# Designing a minibinder against a DUF4391 domain-containing protein

The target was a DUF4391 domain-containing protein from Actinomycetota.

Target sequence: MMLGLPSTTEVDRRLPKEAFYGNLKLNRKTKGQFVSQVERIVIANSIKTTTANVLDGENVHEILIMEIASKGEPVSDAVLLAIEQANQHSMVFVCKEGEAQRLVIHRQGTHSAPSLEKLVMRGPTLDDVWDSFCAQIVFGTMDGSDVDTRINQTKRRTDLEAEIEKLDAACRTTEQINRKNELFAQLKAKKLELRSIDDSGRGN

Starting binder sequence: MKEYLRALIRALERLRAQFGPSDAAIILVINLIINMARQMIERMEESDGDSEEERERRRRQFRYIREGLQALRELLEDRANQ

Backbone model:
């Protein structure tokens, strides 16, 4: 699937997957995952100034769309990270896992989205296009502004929700009054921080 | 065999120097081939290499290098047409 990208960006060149898992300082588990999970690795698209109507970026000079066909099992993130490590480049992985397809990027952690019909190239430069691709995969929106800040806030929100849930459970089961009061104070502080994050997000 | 692999590595290193950050796909493939060739040399220096298993492994590794070189050639052709 072309993700609606310009045909001038198409490369469609298969890489020998054995080069990746034969290459390296990969631990035994990750090598096993390559062997068992990956059928094919393809450079599907190359997006740069010579393949698309886009200006060069200050940091991003080429975006690669990497198609990873599985042997039917989900492709582990360790495998995708190993492929990305070989080049340290802006890569969007398209993982084809049976009938399912998902997109994966690594930016402030690992993010995936279910099948998208299109990745829209938005912005004048490759930096802008990459930020927008990341926002499309992480947030479902073409707005790539402040994407790193937005990702970090989402992570903090998730962490706070888990901490609040844990503290709430501890408060319910703790019988000593002094300890219960300490837990409740922590719970209240975490809830206030969560509200602060929610209020900042509304300014988008 | 080792001499061929060393010559290949030197040629690929020289070729790689001609590319920059807008050629990351080409650089990726070059680096993969170099790494496979280095690993073959290392195994040859470590092993006397007479077992059937070792001979079969070398045949597979050389096939993978050839496949990598074909992928590289195709990427270079694509670049030339851009």

All structures and binding effects described here were computed with a model rather than measured.

## Helix 3 and the C-terminus

Trial 1 made the edits E74W+Q82S. Binder E74 had formed a salt bridge with target R13, and the terminal Q82 a hydrogen bond with target T50. Predicted binding was reduced. The tryptophan still lay against the arginine but could not pair with its charge, and the short serine found no lasting partner. Either loss could have been responsible.

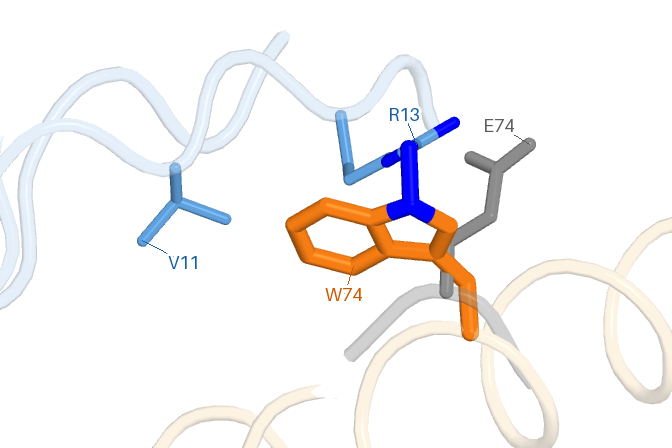
E74W beside target V11 and R13, with the old side chain gray, the new one orange and target residues blue. Throughout, dashed lines are the polar contacts of just the one model drawn; the text goes by what most predictions agree on, which may be fewer bonds.

Trial 2 introduced Y64H+A71I+L75A into helix 3, where Y64 touched target E18, A71 grazed target R14 and L75 met target R13. The variant ranked about level with the start and was not kept. The histidine and alanine retained their partners, while the isoleucine reached target R13, perhaps offsetting the bulk removed one turn away.

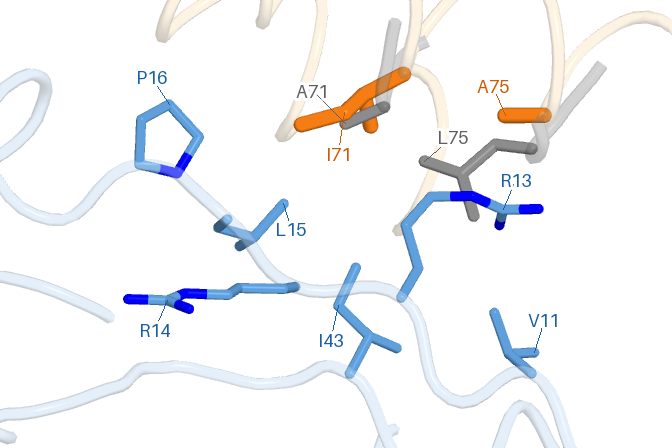
A71I+L75A near target R13, R14 and L15.

## Helix 2 and the preceding loop

In trial 3, N35D+M36R+Q82E replaced residues that respectively brushed target N23, rested on A19 and hydrogen-bonded to T50. The modelled interaction got weaker. Binder R36 bonded to the backbone of target E18, and binder E82 gained a salt bridge with target K48, but the methionine's packing was lost. The new polar contacts may not have repaid the loss of that nonpolar one.

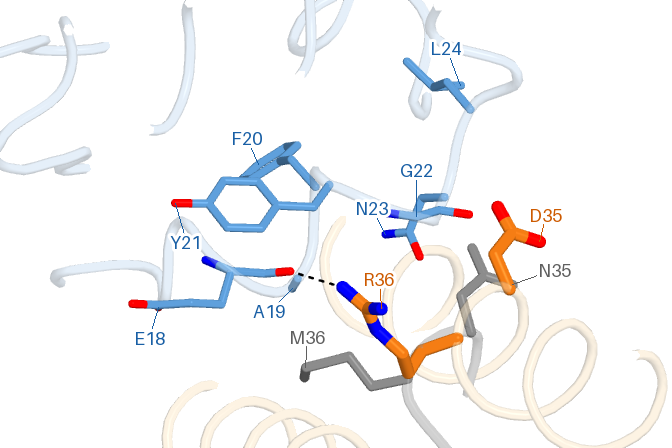
N35D+M36R opposite target E18, A19 and N23.

Trial 4 tested D23F+A24H+L28Y. Binder D23 had paired with target K48, A24 had made backbone hydrogen bonds with target E62 and N87, and L28 had leaned on target A86 and N87. The predicted loss was large, and the binder could not be placed reliably. Crowding and removal of the salt bridge were plausible causes, though no contacts could confirm them.

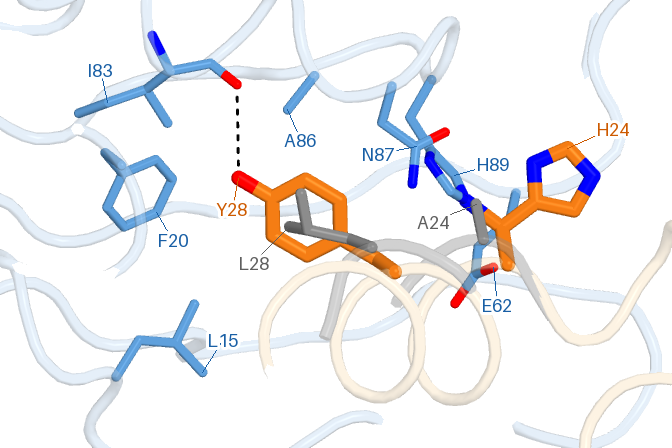
A24H+L28Y among target E62, A86, N87 and H89.

Trial 5 combined S22N+A25T+E74D. Binder S22 had a backbone hydrogen bond with target K48, A25 lightly touched target I43, E62 and L64, and E74 paired with target R13. This variant ranked worse. Its position on the target was uncertain, leaving the cause unresolved.

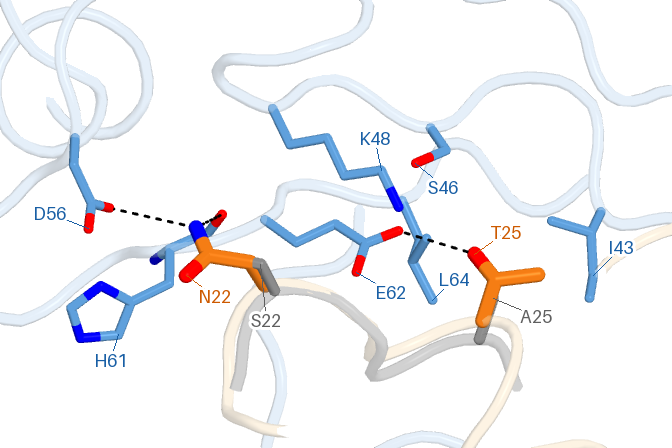
S22N+A25T near target K48, H61, E62 and L64.

Trial 6 applied L32Y+Q39S, where binder L32 sat against target A19 and F20, and Q39 hydrogen-bonded to the backbone of target G22. Predicted binding was essentially unchanged, so the start remained the running best. The tyrosine kept both nonpolar contacts, the serine lost the bond, and binder E42 met target L24. Apparently an aromatic ring fitted here, and the bond was dispensable.

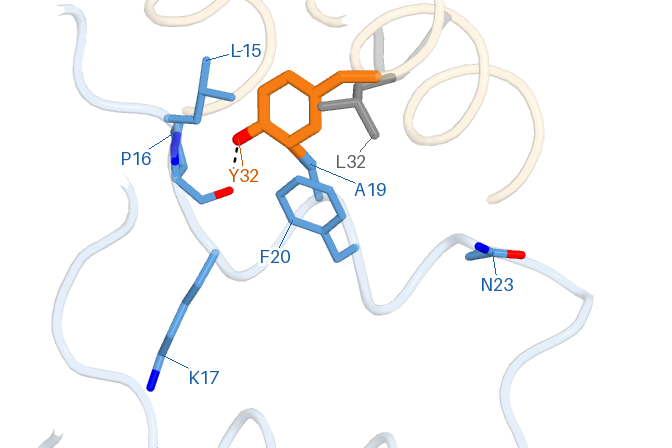
L32Y beside target L15, A19 and F20.

## The paired faces of helices 2 and 3

Trial 7, Q39E+A71V, changed that same glutamine at target G22 and the alanine that grazed target R14. It brought a large predicted gain and became the running best. Binder E39 touched target G22 without the hydrogen bond, and V71 only skimmed target R13, R14 and L15. Elsewhere, binder D23 gained a backbone bond with target E62, while L75 left target R13. Valine may have filled space better, but these modest changes did not explain the size of the gain.

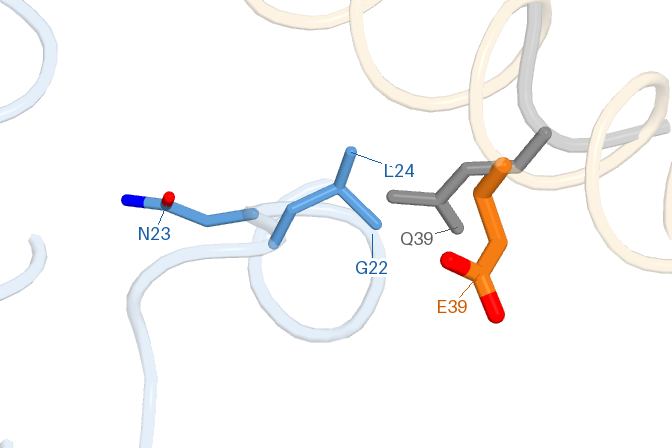
Q39E beside target G22, N23 and L24.

In trial 8, S22N+Y64R altered the serine that contacted target K48 and H61 and the tyrosine lying on target E18. The pair was predicted to be tolerated, without benefit, and was set aside. Asparagine preserved the bond with target K48, as suits an interaction made through the backbone. Arginine added a salt bridge with target E18, whose value may have been offset by the cost of shedding water.

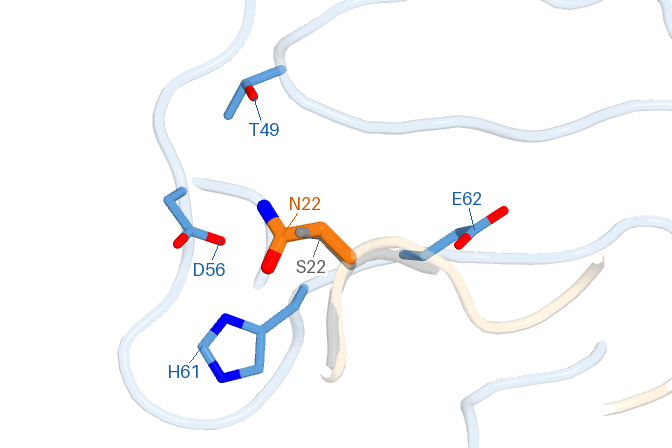
S22N near target T49, D56, H61 and E62.

Trial 9 made M36F+E39T at the binder's contacts with target A19 and G22, respectively. The result was a predicted loss, although phenylalanine covered target E18 and A19 and threonine restored a hydrogen bond to the target G22 backbone. The contacts offered no clear explanation; the flexible methionine or the charged glutamate may simply have suited this surface better.

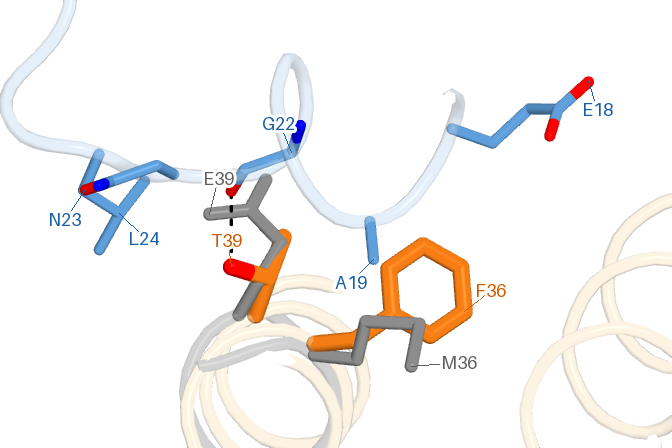
M36F+E39T opposite target E18, A19 and G22.

Trial 10 introduced Q18R+A24Y+E74D. Binder Q18 had no persistent partner, A24 nestled among target E62, L64, N87 and H89, and E74 paired with target R13. Predicted binding improved, and all three edits were carried forward. Binder R18 stayed out of contact, and D74 preserved the salt bridge. Y24 kept its backbone bond with target E62, which now bonded to binder A25 instead of D23. The start of helix 2 may have seated better, but no edit was isolated.

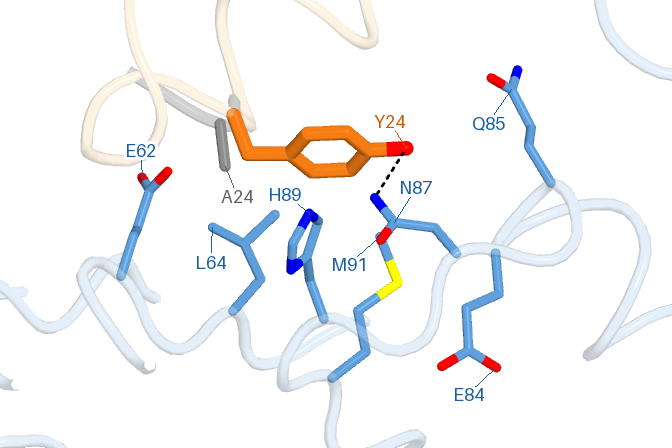
A24Y among target E62, L64, N87, H89 and M91.

Trial 11 tested L32I+E39F, replacing the leucine on target A19 and F20 and the glutamate on target G22. The ranking scarcely moved, and the running best stood. Isoleucine additionally reached target L15 and phenylalanine target L24, while binder L28 and N31 met target Q85. Extra packing here seemed to add little, or to balance the loss of the acid.

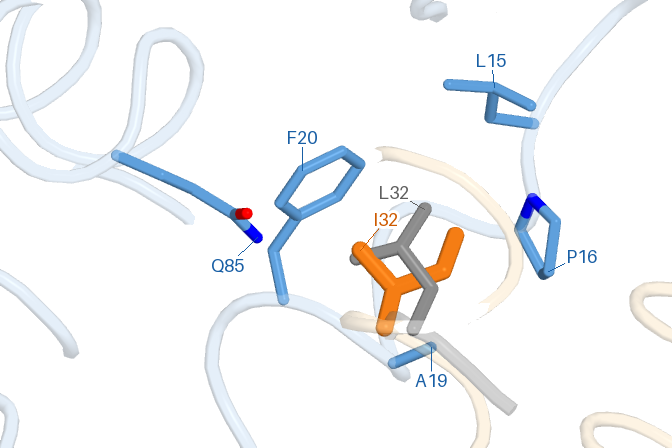
L32I near target L15, A19, F20 and Q85.

## Helix 3, its tail and the edges of helix 2

Trial 12 combined G68M+D78M+Q82E. Binder G68 hardly reached target P16, D78 formed a salt bridge with target R13, and Q82 lay on target T50 and T51, hydrogen-bonding to the former. The modelled interaction got stronger, making this the running best. Binder M68 now covered target P16 and A19, and M78 traded the salt bridge for packing against target V11 and R13. E82 kept the threonine contacts and paired with target K48. Burial of nonpolar surface and the new charge pair could both have contributed.

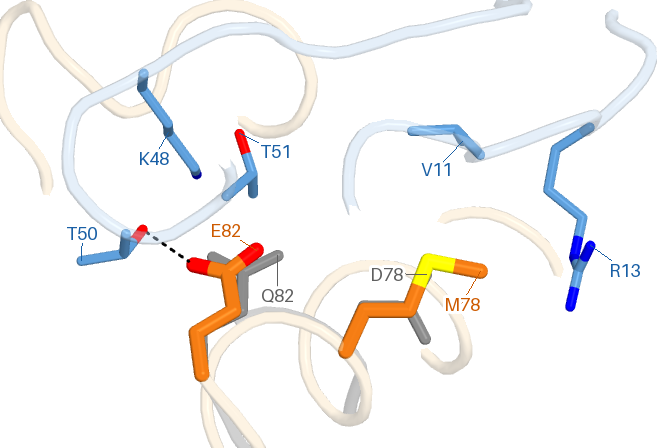
D78M+Q82E with target V11, R13, K48, T50 and T51.

In trial 13, the edits were A25H+L32I+E42L. Binder A25 had contacted target E62 and L64, L32 had rested on target A19 and F20, and E42 had grazed target L24. The set was predicted to be damaging. Histidine added packing against target I43 and a hydrogen bond to target E62, but binder Y64 and V71 lost contacts on helix 3. Since L32I had appeared in a tolerated variant, one possibility was that the bulky histidine shifted the binder.

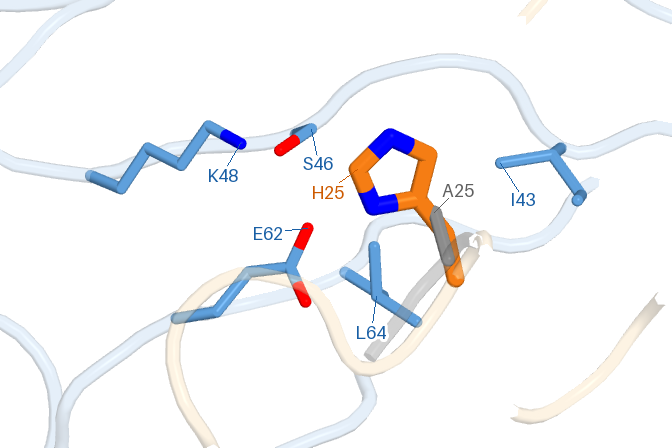
A25H beside target I43, E62 and L64.

Trial 14 applied Y24A+E42R+E67Q. By then binder Y24 lay against target L64, N87, H89 and M91, whereas E42 and E67 only brushed target L24 and P16, respectively. Predicted binding stayed about the same, and the edits were dropped. Alanine retained the backbone bond with target E62, arginine had no stable partner, and glutamine bonded to the backbone of target R14. The tyrosine ring thus appeared dispensable, unless the new contacts compensated for it.

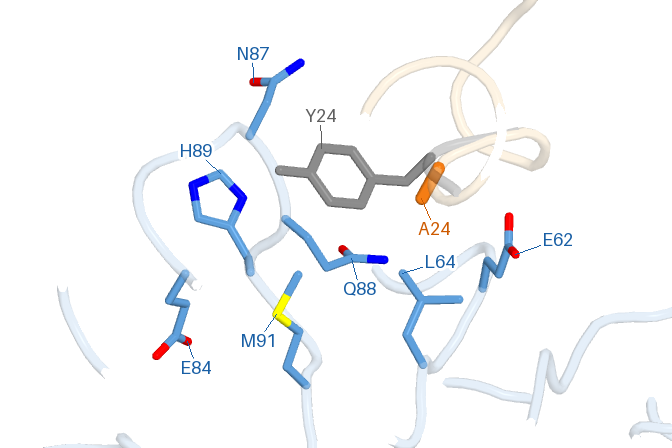
Y24A among target E62, L64, N87, H89 and M91.

## The terminal residue and the helical faces

Trial 15, E67W+E82H, replaced one glutamate on the fringe of target P16 and another bonded to target K48 and T50. Neither a clear gain nor a loss was predicted, and the running best was retained. Tryptophan spread across target R14, L15 and P16 and bonded to the R14 backbone, while histidine surrendered the terminal salt bridge and hydrogen bond. The effects may have cancelled.

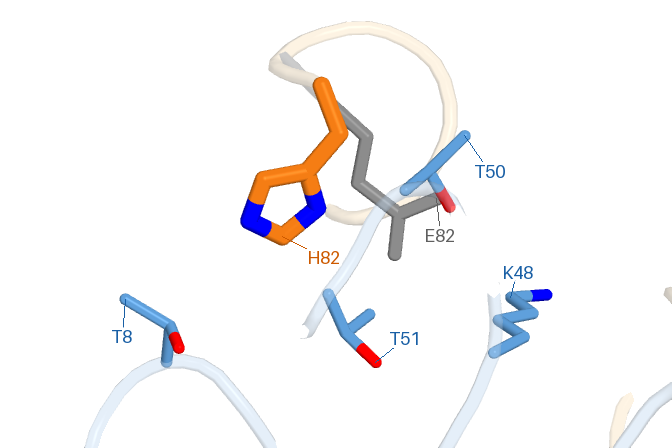
E82H near target T8, K48, T50 and T51.

Trial 16 made P21H+Y64R+E82L. Binder P21 had touched target H61, Y64 target P16 and E18, and E82 target K48, T50 and T51. The design ranked worse. Histidine kept the proline's contact, and arginine paired with target E18 but left P16, while leucine held only target T50. Given the earlier tolerance of Y64R, uncompensated loss of the terminal polar bonds was a plausible cause.

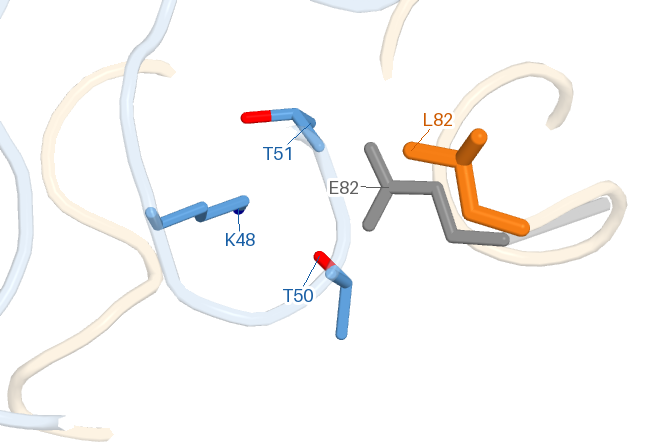
E82L beside target K48, T50 and T51.

Trial 17 tested L28P+V29I+E82D. Binder L28 lightly touched target L15, F20, M66 and M91, V29 skimmed target L15 and I43, and E82 bonded to target K48 and T50. Predicted binding fell sharply, and no dependable arrangement of the complex emerged. Proline lacks the amide hydrogen that helical bonding needs and may have disrupted helix 2, although the other edits could not be excluded.

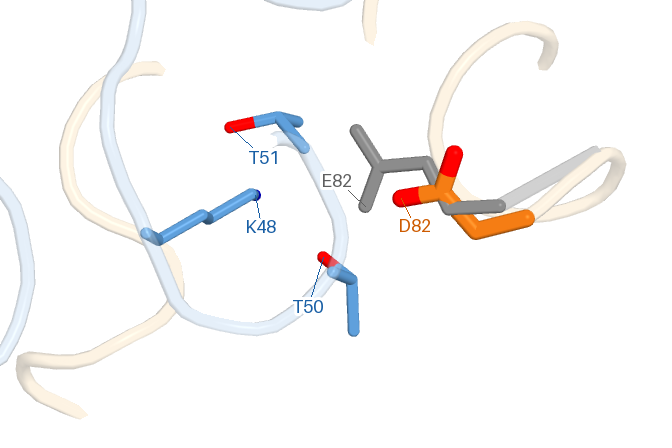
E82D near target K48, T50 and T51, with the variant laid onto the earlier design's pose.

In trial 18, V71A+M78D restored the starting residues in place of the valine on target R13 and L15 and the methionine on target V11 and R13. The modelled interaction weakened. Alanine made only glancing contact, and aspartate regained its salt bridge with target R13 but lost the packing. Together with trials 7 and 12, this suggested that the stretch favored nonpolar coverage over another charge pair.

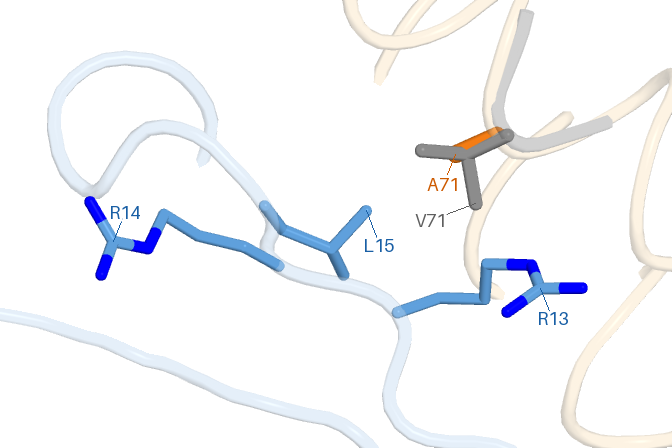
V71A opposite target R13, R14 and L15.

## The interface as a whole

The best design came from trial 12 and ranked far better than the start, with a confidently predicted interface. It carried Q18R+A24Y+Q39E+G68M+A71V+E74D+D78M+Q82E.

Final binder sequence: MKEYLRALIRALERLRARFGPSDYAIILVINLIINMAREMIERMEESDGDSEEERERRRRQFRYIREMLQVLRDLLEMRANE

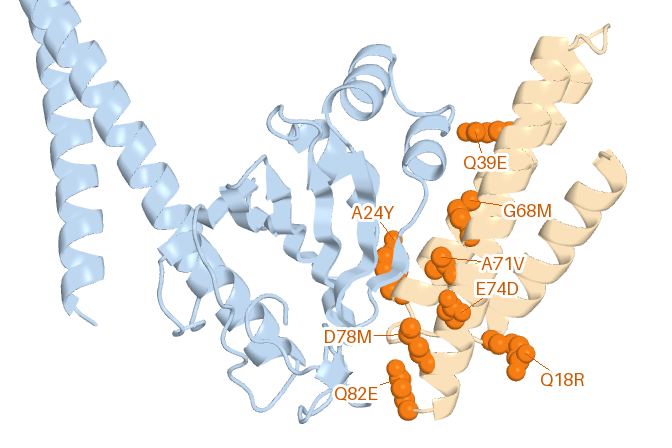
The final complex, with the target pale blue, the binder pale orange and side chains that differ from the start as orange spheres.

Because edits always came in groups, preferences at single positions remained inferences. On binder helix 3, the predictions favored nonpolar side chains at 68, 71 and 78, covering target V11, R13, L15, P16 and A19. They also favored an acid at binder 74 facing target R13, and glutamate at 82 facing target K48 and T50. Binder 64, beside target E18, was more permissive.

On binder helix 2, the predictions favored a hydrophobic residue at 32 against target A19 and F20, methionine at 36, and glutamate at 39, although phenylalanine was tolerated there. Binder 22, 24 and 25 held target K48 and E62 through backbone bonds, with alanine or tyrosine accepted at 24 and alanine preferred at 25. The predictions argued against enlarging binder 25, placing proline or tyrosine at 28, replacing the methionine at 36 with arginine or phenylalanine, and giving up helix 3 packing for an additional salt bridge.